Researcher: The binder covers a stretch of strands and loops where hydrophobic side chains lie among charged and polar ones. The target is a lipocalin-like domain-containing protein from a Chitinophagaceae bacterium, and the binder is a nanobody, numbered sequentially rather than by an antibody scheme.

Target: MKQKIVFVLITITISTFCYSQCDKKIVLAATGVEVLDDNNDVKIKDTERVTTINYDSKVIEVITENNTRHGTIDSIYCNWKIPFKEGKTFIRGKLSFENGDQWVIKLTINGKDGKLTLLADMEHPDANKMLFVLNKFEESK

Starting binder: EVQLVESGGGLVQTGDSLRLSCAASGSYVDRGDMAWFRQAPGKQRELVARVTSSGDTKYADFAKVRFTISRDTAKQTVYLQMSSLRPEDTAVYYCAVIRGFFTYWGQGTQVTVSS

Modeller: The structures and effects on binding are all predictions, presumably reasonable, but not measured.

Researcher: In CDR3, F102 rests on target F97, M122, H124, D126 and A127, while T103 grazes target R49. Is the F102→Y, T103→L variant worth pursuing for binding?

Modeller: No, it is predicted to bind worse than the start. It has no reliable pose, so contacts cannot show which change is responsible.

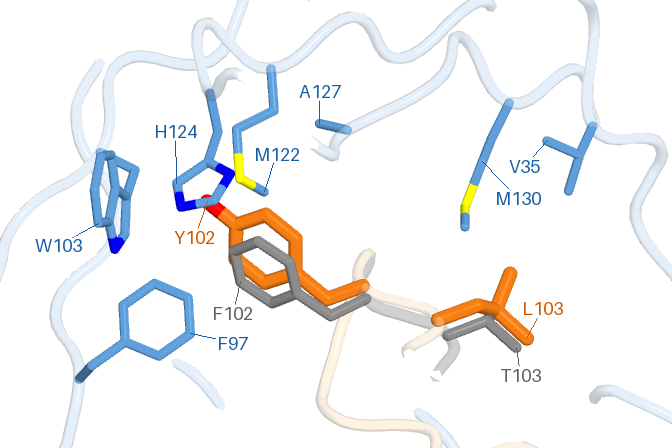
F102→Y and T103→L near target F97, M122 and M130, with old side chains gray, new ones orange and target residues blue. These views use one predicted model apiece and draw its polar contacts as dashes; the description keeps to bonds found in a majority of the models.

Researcher: R50 forms salt bridges with target D46 and E65, R31 grazes target E98, and G100 brushes target R49, R69 and M130. Tell me what R31→K, R50→F, G100→S and F102→G do to affinity.

Modeller: They lower predicted affinity, leaving the pose uncertain. Removing the charge at 50 and the ring at 102 could each cost something.

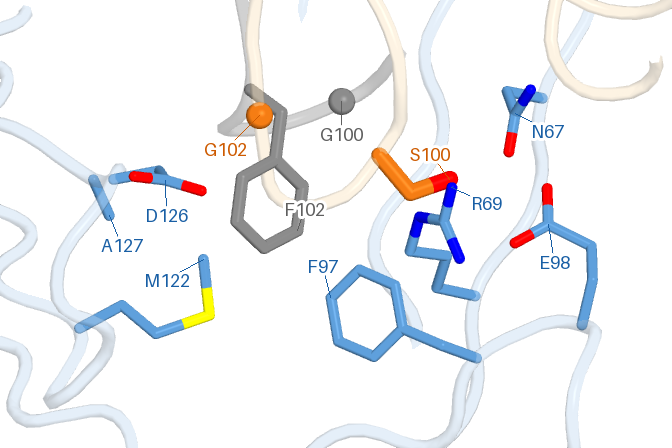
F102→G and G100→S, laid onto the earlier pose, near target R69, F97 and M122.

Researcher: F101 sits among target V62, L95, I105, M122 and M130. Predict the outcome of G100→L with F101→Y on complex formation.

Modeller: It is predicted to be strongly disfavoured, with no dependable pose. A hydroxyl may suit that hydrophobic pocket poorly, or the neighbouring leucine may crowd the ring.

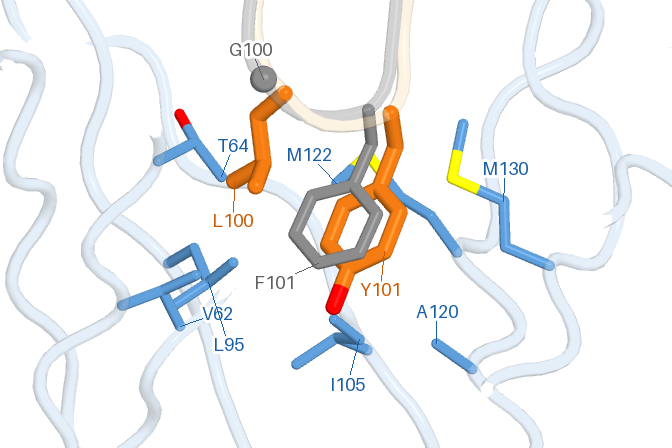
F101→Y and G100→L near target V62, L95 and M122.

Researcher: In CDR2, T52 hydrogen-bonds to target N66. Is T52→S with F102→Y worth pursuing?

Modeller: Not for binding, which is predicted to be about unchanged, so the start stays. S52 has no steady contact, and Y102 only brushes target W103 and H124. The contacts don't explain why these losses are tolerated.

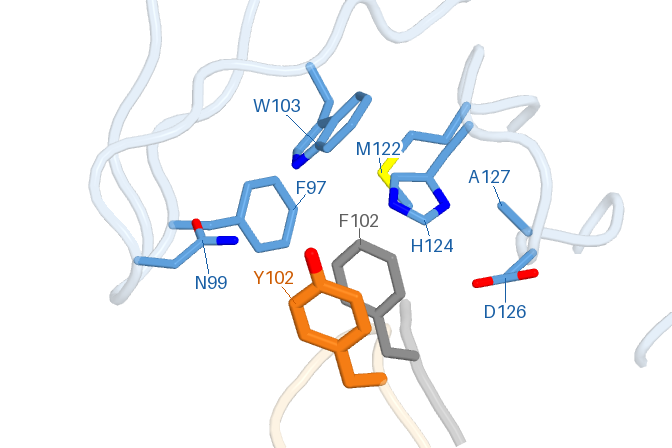
F102→Y near target F97, W103 and H124.

Researcher: D33, in CDR1, has no steady partner, while F101 occupies the pocket. What do D33→Y and F101→R do to affinity?

Modeller: They lower it sharply in the prediction, and no trustworthy pose emerges. Burying a charge among hydrophobic residues is a likely penalty, though that change isn't isolated.

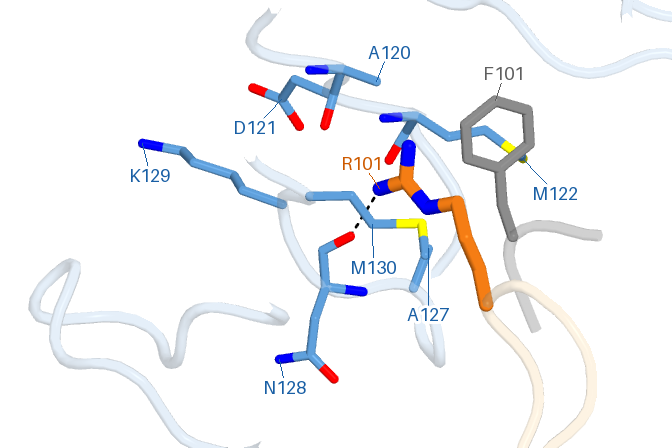
F101→R near target A120, M122 and M130.

Researcher: Predict the outcome of F102→L alone, replacing the ring that lies against target F97 and M122.

Modeller: Complex formation is predicted to be strongly favoured, making this the running best. L102 packs against target F97, M122, H124 and A127. Nearby, I98 gains contact with target R49, F101 with target F132, and Y104 with target D126. A smaller hydrophobic side chain probably lets the whole loop settle better.

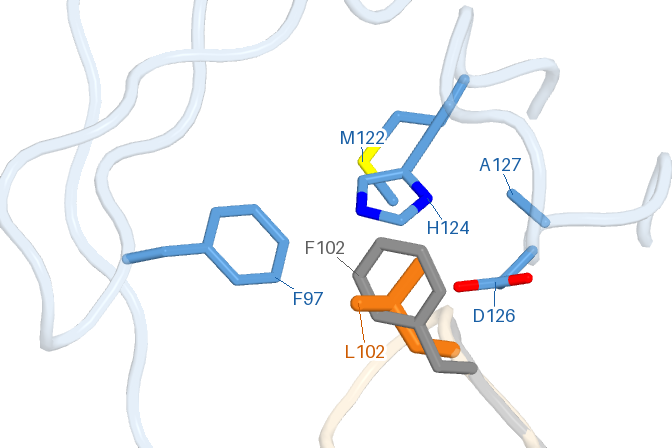
F102→L near target F97, M122, H124 and A127.

Researcher: Y59 grazes target E48, and T103 skims target R49, D126 and M130. Is Y59→F with T103→L worth pursuing?

Modeller: Yes, it is predicted to bind better, and both changes carry forward. F59 still only grazes target E48, but L103 packs against target V35, N128 and M130 and forms a backbone hydrogen bond with target D126. That suggests useful hydrophobic packing at 103, although the changes aren't separated, and the same leucine fared worse alongside Y102.

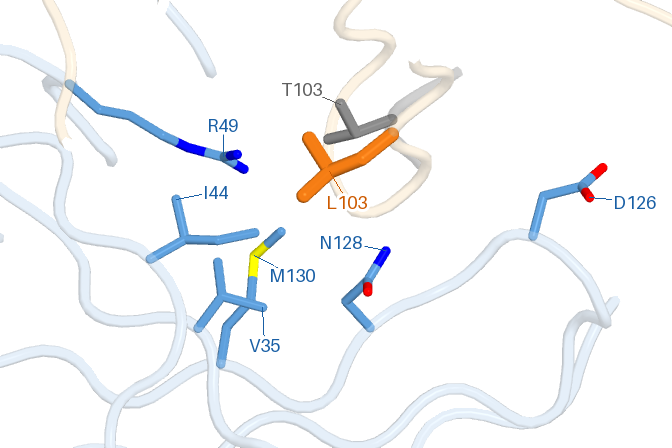
T103→L near target V35, N128 and M130.

Researcher: I98 now just brushes target R49, to which the G100 backbone hydrogen-bonds. Tell me what I98→Y and G100→F do to affinity.

Modeller: They lower predicted affinity greatly. Y98 hydrogen-bonds to target D46, and F100 meets a patch including target V62, T64 and F97. However, framework R45 and L47 lose their backbone bonds to target K45. The added bulk may lever the framework away from that strand.

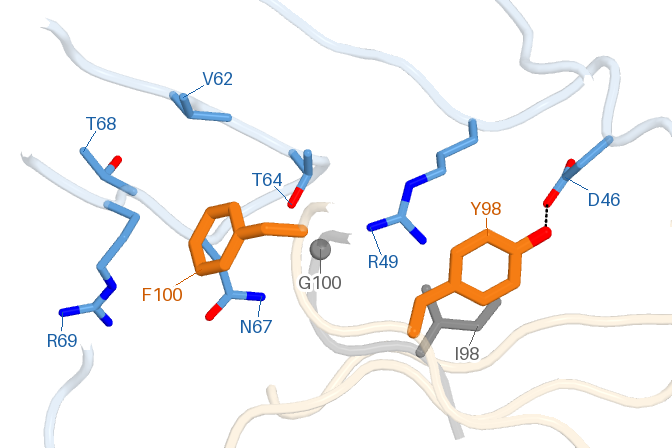
G100→F and I98→Y near target D46, R49, V62 and T64.

Researcher: Y28 leans on target E98, and T52 lightly touches target E65 and N66. Predict the outcome of Y28→N with T52→R.

Modeller: Complex formation is predicted to be strongly disfavoured. N28 keeps its contact and R52 gains a salt bridge to target E65, but the backbone bonds from R45 to target K43 and from L47 to target K45 disappear. The new charge pair apparently cannot offset weaker strand pairing.

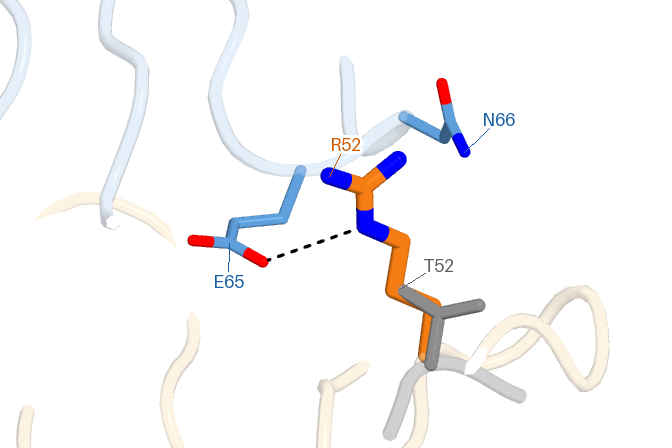
T52→R near target E65 and N66.

Researcher: G100 holds target R49 through its backbone, while F101 fills the pocket, touching target V62, L95 and M122 among others. Is G100→F with F101→L worth pursuing?

Modeller: Yes, predicted binding improves, and this becomes the running best. F100 keeps the backbone bond and takes over target V62 and L95. L101 lies against target A120, D121, M122 and M130, its backbone bonded to target N128. The pair seems to share the pocket, with leucine making room for the ring. That would fit the poor showing of F100 beside F101.

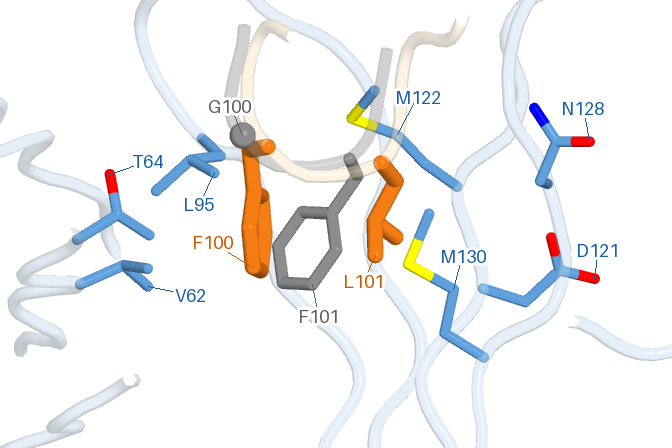
F101→L and G100→F near target V62, L95, M122 and M130.

Researcher: F100 covers target V62 and L95, and L102 the patch around target F97. What do F100→Q and L102→Y do to affinity?

Modeller: Predicted affinity falls steeply, with no reliable pose. Both changes bring polar groups to largely hydrophobic surfaces, where shedding water may go unrewarded.

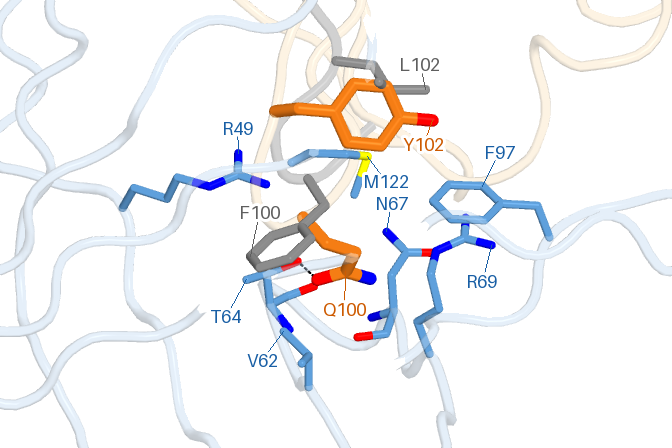
F100→Q and L102→Y near target V62, F97 and M122.

Researcher: D33 sits near the like-charged target E65, and residues 100 to 102 cover the pocket and its rim. Predict the outcome of D33→I, F100→G, L101→F and L102→F.

Modeller: Complex formation is predicted to be strongly disfavoured, and the pose is unresolved. Restoring the starting residues at 100 to 102 probably undoes the improved fit, whatever removing the charge at 33 contributes.

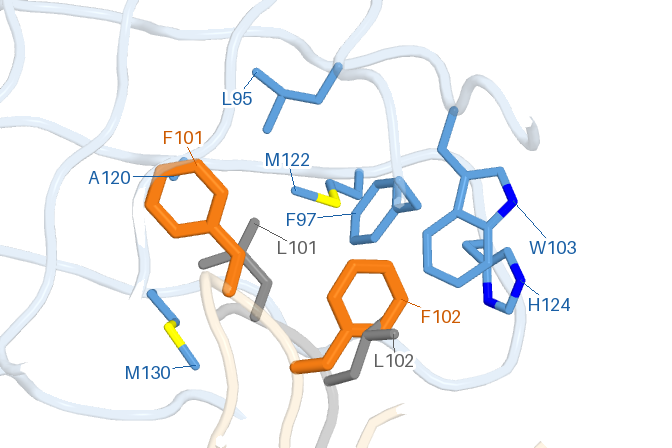
L101→F and L102→F near target L95, F97 and M122.

Researcher: R31 rests against target E98, and I98 grazes target R49. Is R31→Y with I98→L worth pursuing?

Modeller: No, it is expected to bind far worse. Y31 has no steady contact, L98 only brushes target D46, and L103 and Y104 lose their hydrogen bonds to target D126. Losing a positive charge beside a glutamate may matter, or different branching at 98 may shift CDR3.

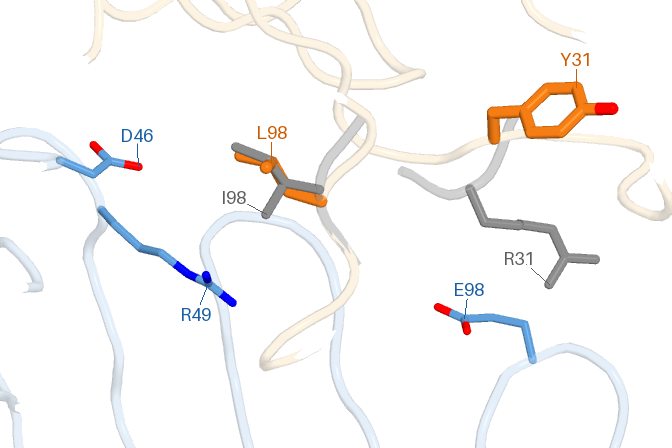
R31→Y and I98→L near target D46, R49 and E98.

Researcher: L101 reaches target A120, D121, M122 and M130. Tell me what L101→V does to affinity.

Modeller: It lowers predicted affinity. V101 retains the methionine contacts and backbone bonding to target N128, but misses target A120 and D121. L102 also loses target M122. Valine is probably too short to fill this space.

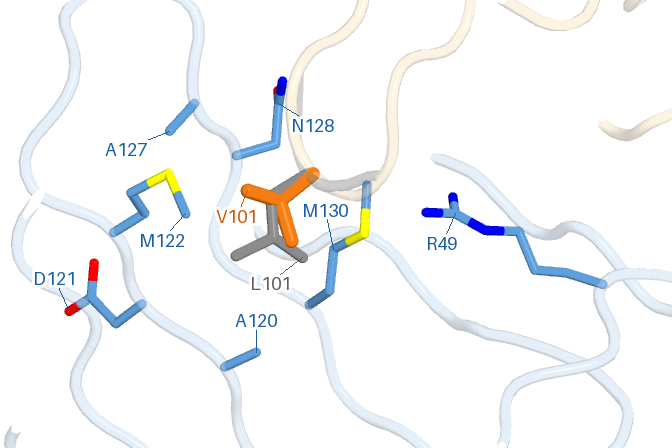
L101→V near target A120, D121, M122 and M130.

Researcher: L102 lies on the patch around target F97, and L103 against target V35, N128 and M130. Predict the outcome of L102→F with L103→N.

Modeller: Complex formation is predicted to be strongly disfavoured. F102 touches the same residues as the leucine, but N103 trades its packing for a hydrogen bond to target R49, and F100 loses its own bond to that arginine. Lost hydrophobic contact and a poorer fit at 102 may both contribute.

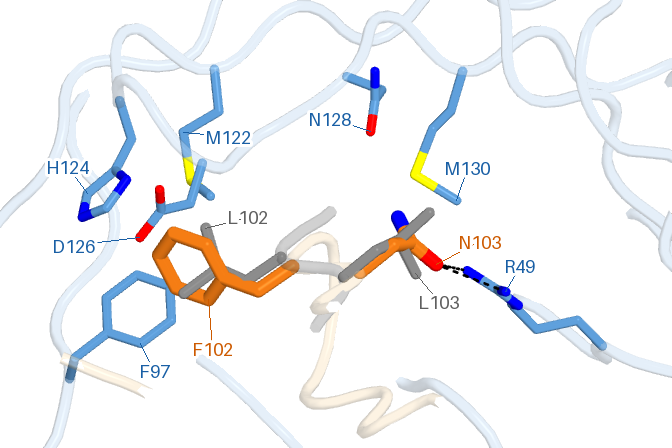
L102→F and L103→N near target R49, F97 and M130.

Researcher: Y28 touches target E98 and N99, R31 target E98, and K58 target E48, while R50 bridges target D46 and E65. Is the Y28→F, R31→K, R50→K, K58→R variant worth pursuing?

Modeller: Yes, it is predicted to bind better and becomes the running best. F28 keeps its packing and K50 the salt bridges. R58 adds a salt bridge to target E65, while S53 and the K31 backbone gain hydrogen bonds to target N67. These conservative changes may refine the fit to the acidic, polar loops, but none can be credited alone.

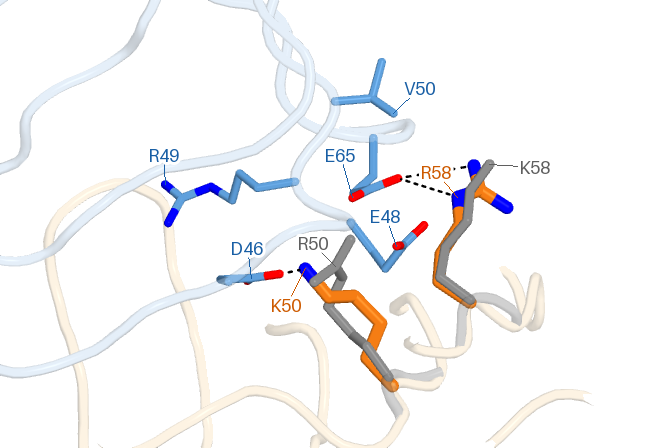
R50→K and K58→R near target D46, E48 and E65.

Researcher: F100 now contacts target V62, T64, L95 and F97, and L103 still meets target V35, N128 and M130. What do F100→G and L103→I do to affinity?

Modeller: They lower modelled affinity. G100 retains only the backbone bond to target R49, I103 packs against target M130 alone, and K31 loses its contacts with target N67 and E98. Thinner packing is the likely cause.

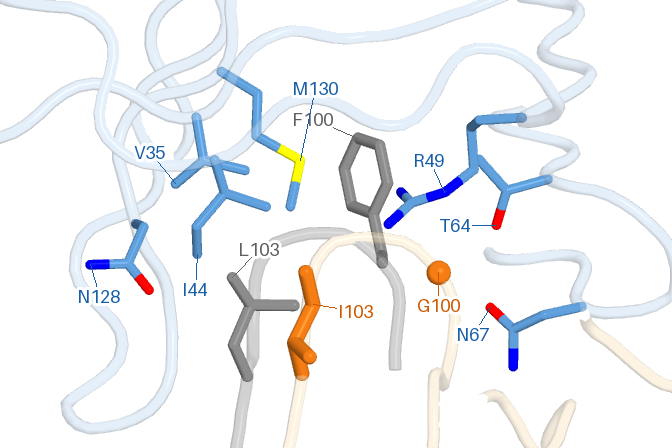
F100→G and L103→I near target V35, R49, T64 and M130.

Researcher: K50 pairs with target D46 and E65, R58 with target E65, and F100 and L102 both touch target F97. Predict the outcome of K50→R, R58→N, F100→G and L102→F.

Modeller: Complex formation is predicted to be strongly disfavoured, and the binder sits differently. R50 merely skims target E65, N66 and N67, and N58 has no steady partner. The G100 backbone bonds to target T64, while F102 lies on target M122, A127 and M130. Weakening the charged and hydrophobic anchors together may allow the shift.

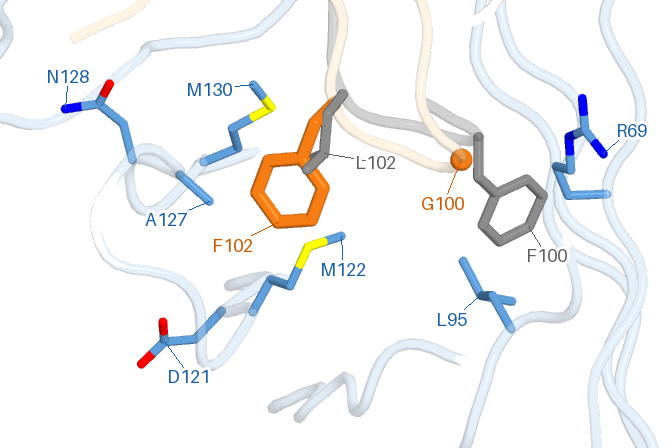
L102→F and F100→G, with the old binder laid onto the new pose, near target M122, A127 and M130.

Researcher: Which design is best overall?

Modeller: The one carrying Y28→F, R31→K, R50→K, K58→R, Y59→F, G100→F, F101→L, F102→L and T103→L. It is predicted to bind far better than the start, with a confidently modelled interface.

Final binder: EVQLVESGGGLVQTGDSLRLSCAASGSFVDKGDMAWFRQAPGKQRELVAKVTSSGDTRFADFAKVRFTISRDTAKQTVYLQMSSLRPEDTAVYYCAVIRFLLLYWGQGTQVTVSS

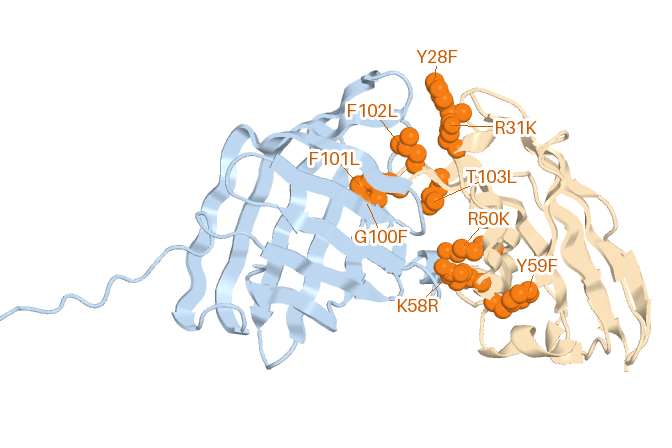
The whole final complex, with the target pale blue, the binder pale orange and side chains that differ from the start as orange spheres.

Researcher: What does this target want from a binder?

Modeller: The predictions favour a hydrophobic CDR3 with carefully matched sizes. F100 covers target V62 and L95 when paired with L101, which reaches further than valine. Leucine in place of phenylalanine at 102, against target F97 and M122, is the clearest single gain, and L103 extends the packing to target V35 and M130.

Around that core, they favour positive side chains at 50 and 58 facing target D46, E48 and E65, with an aromatic at 28 and a positive residue at 31 near target E98, though these preferences rest on combined changes. The framework takes part too: F37 and W105 lie against target I44, and the R45 and L47 backbones pair with the target strand at K43 and K45.

The predictions argue against polar or charged side chains at 100 and 101, asparagine at 103, and bulk at 100 beside an aromatic 101, each seen only alongside other changes. They also disfavour new side-chain contacts that come at the expense of that backbone pairing.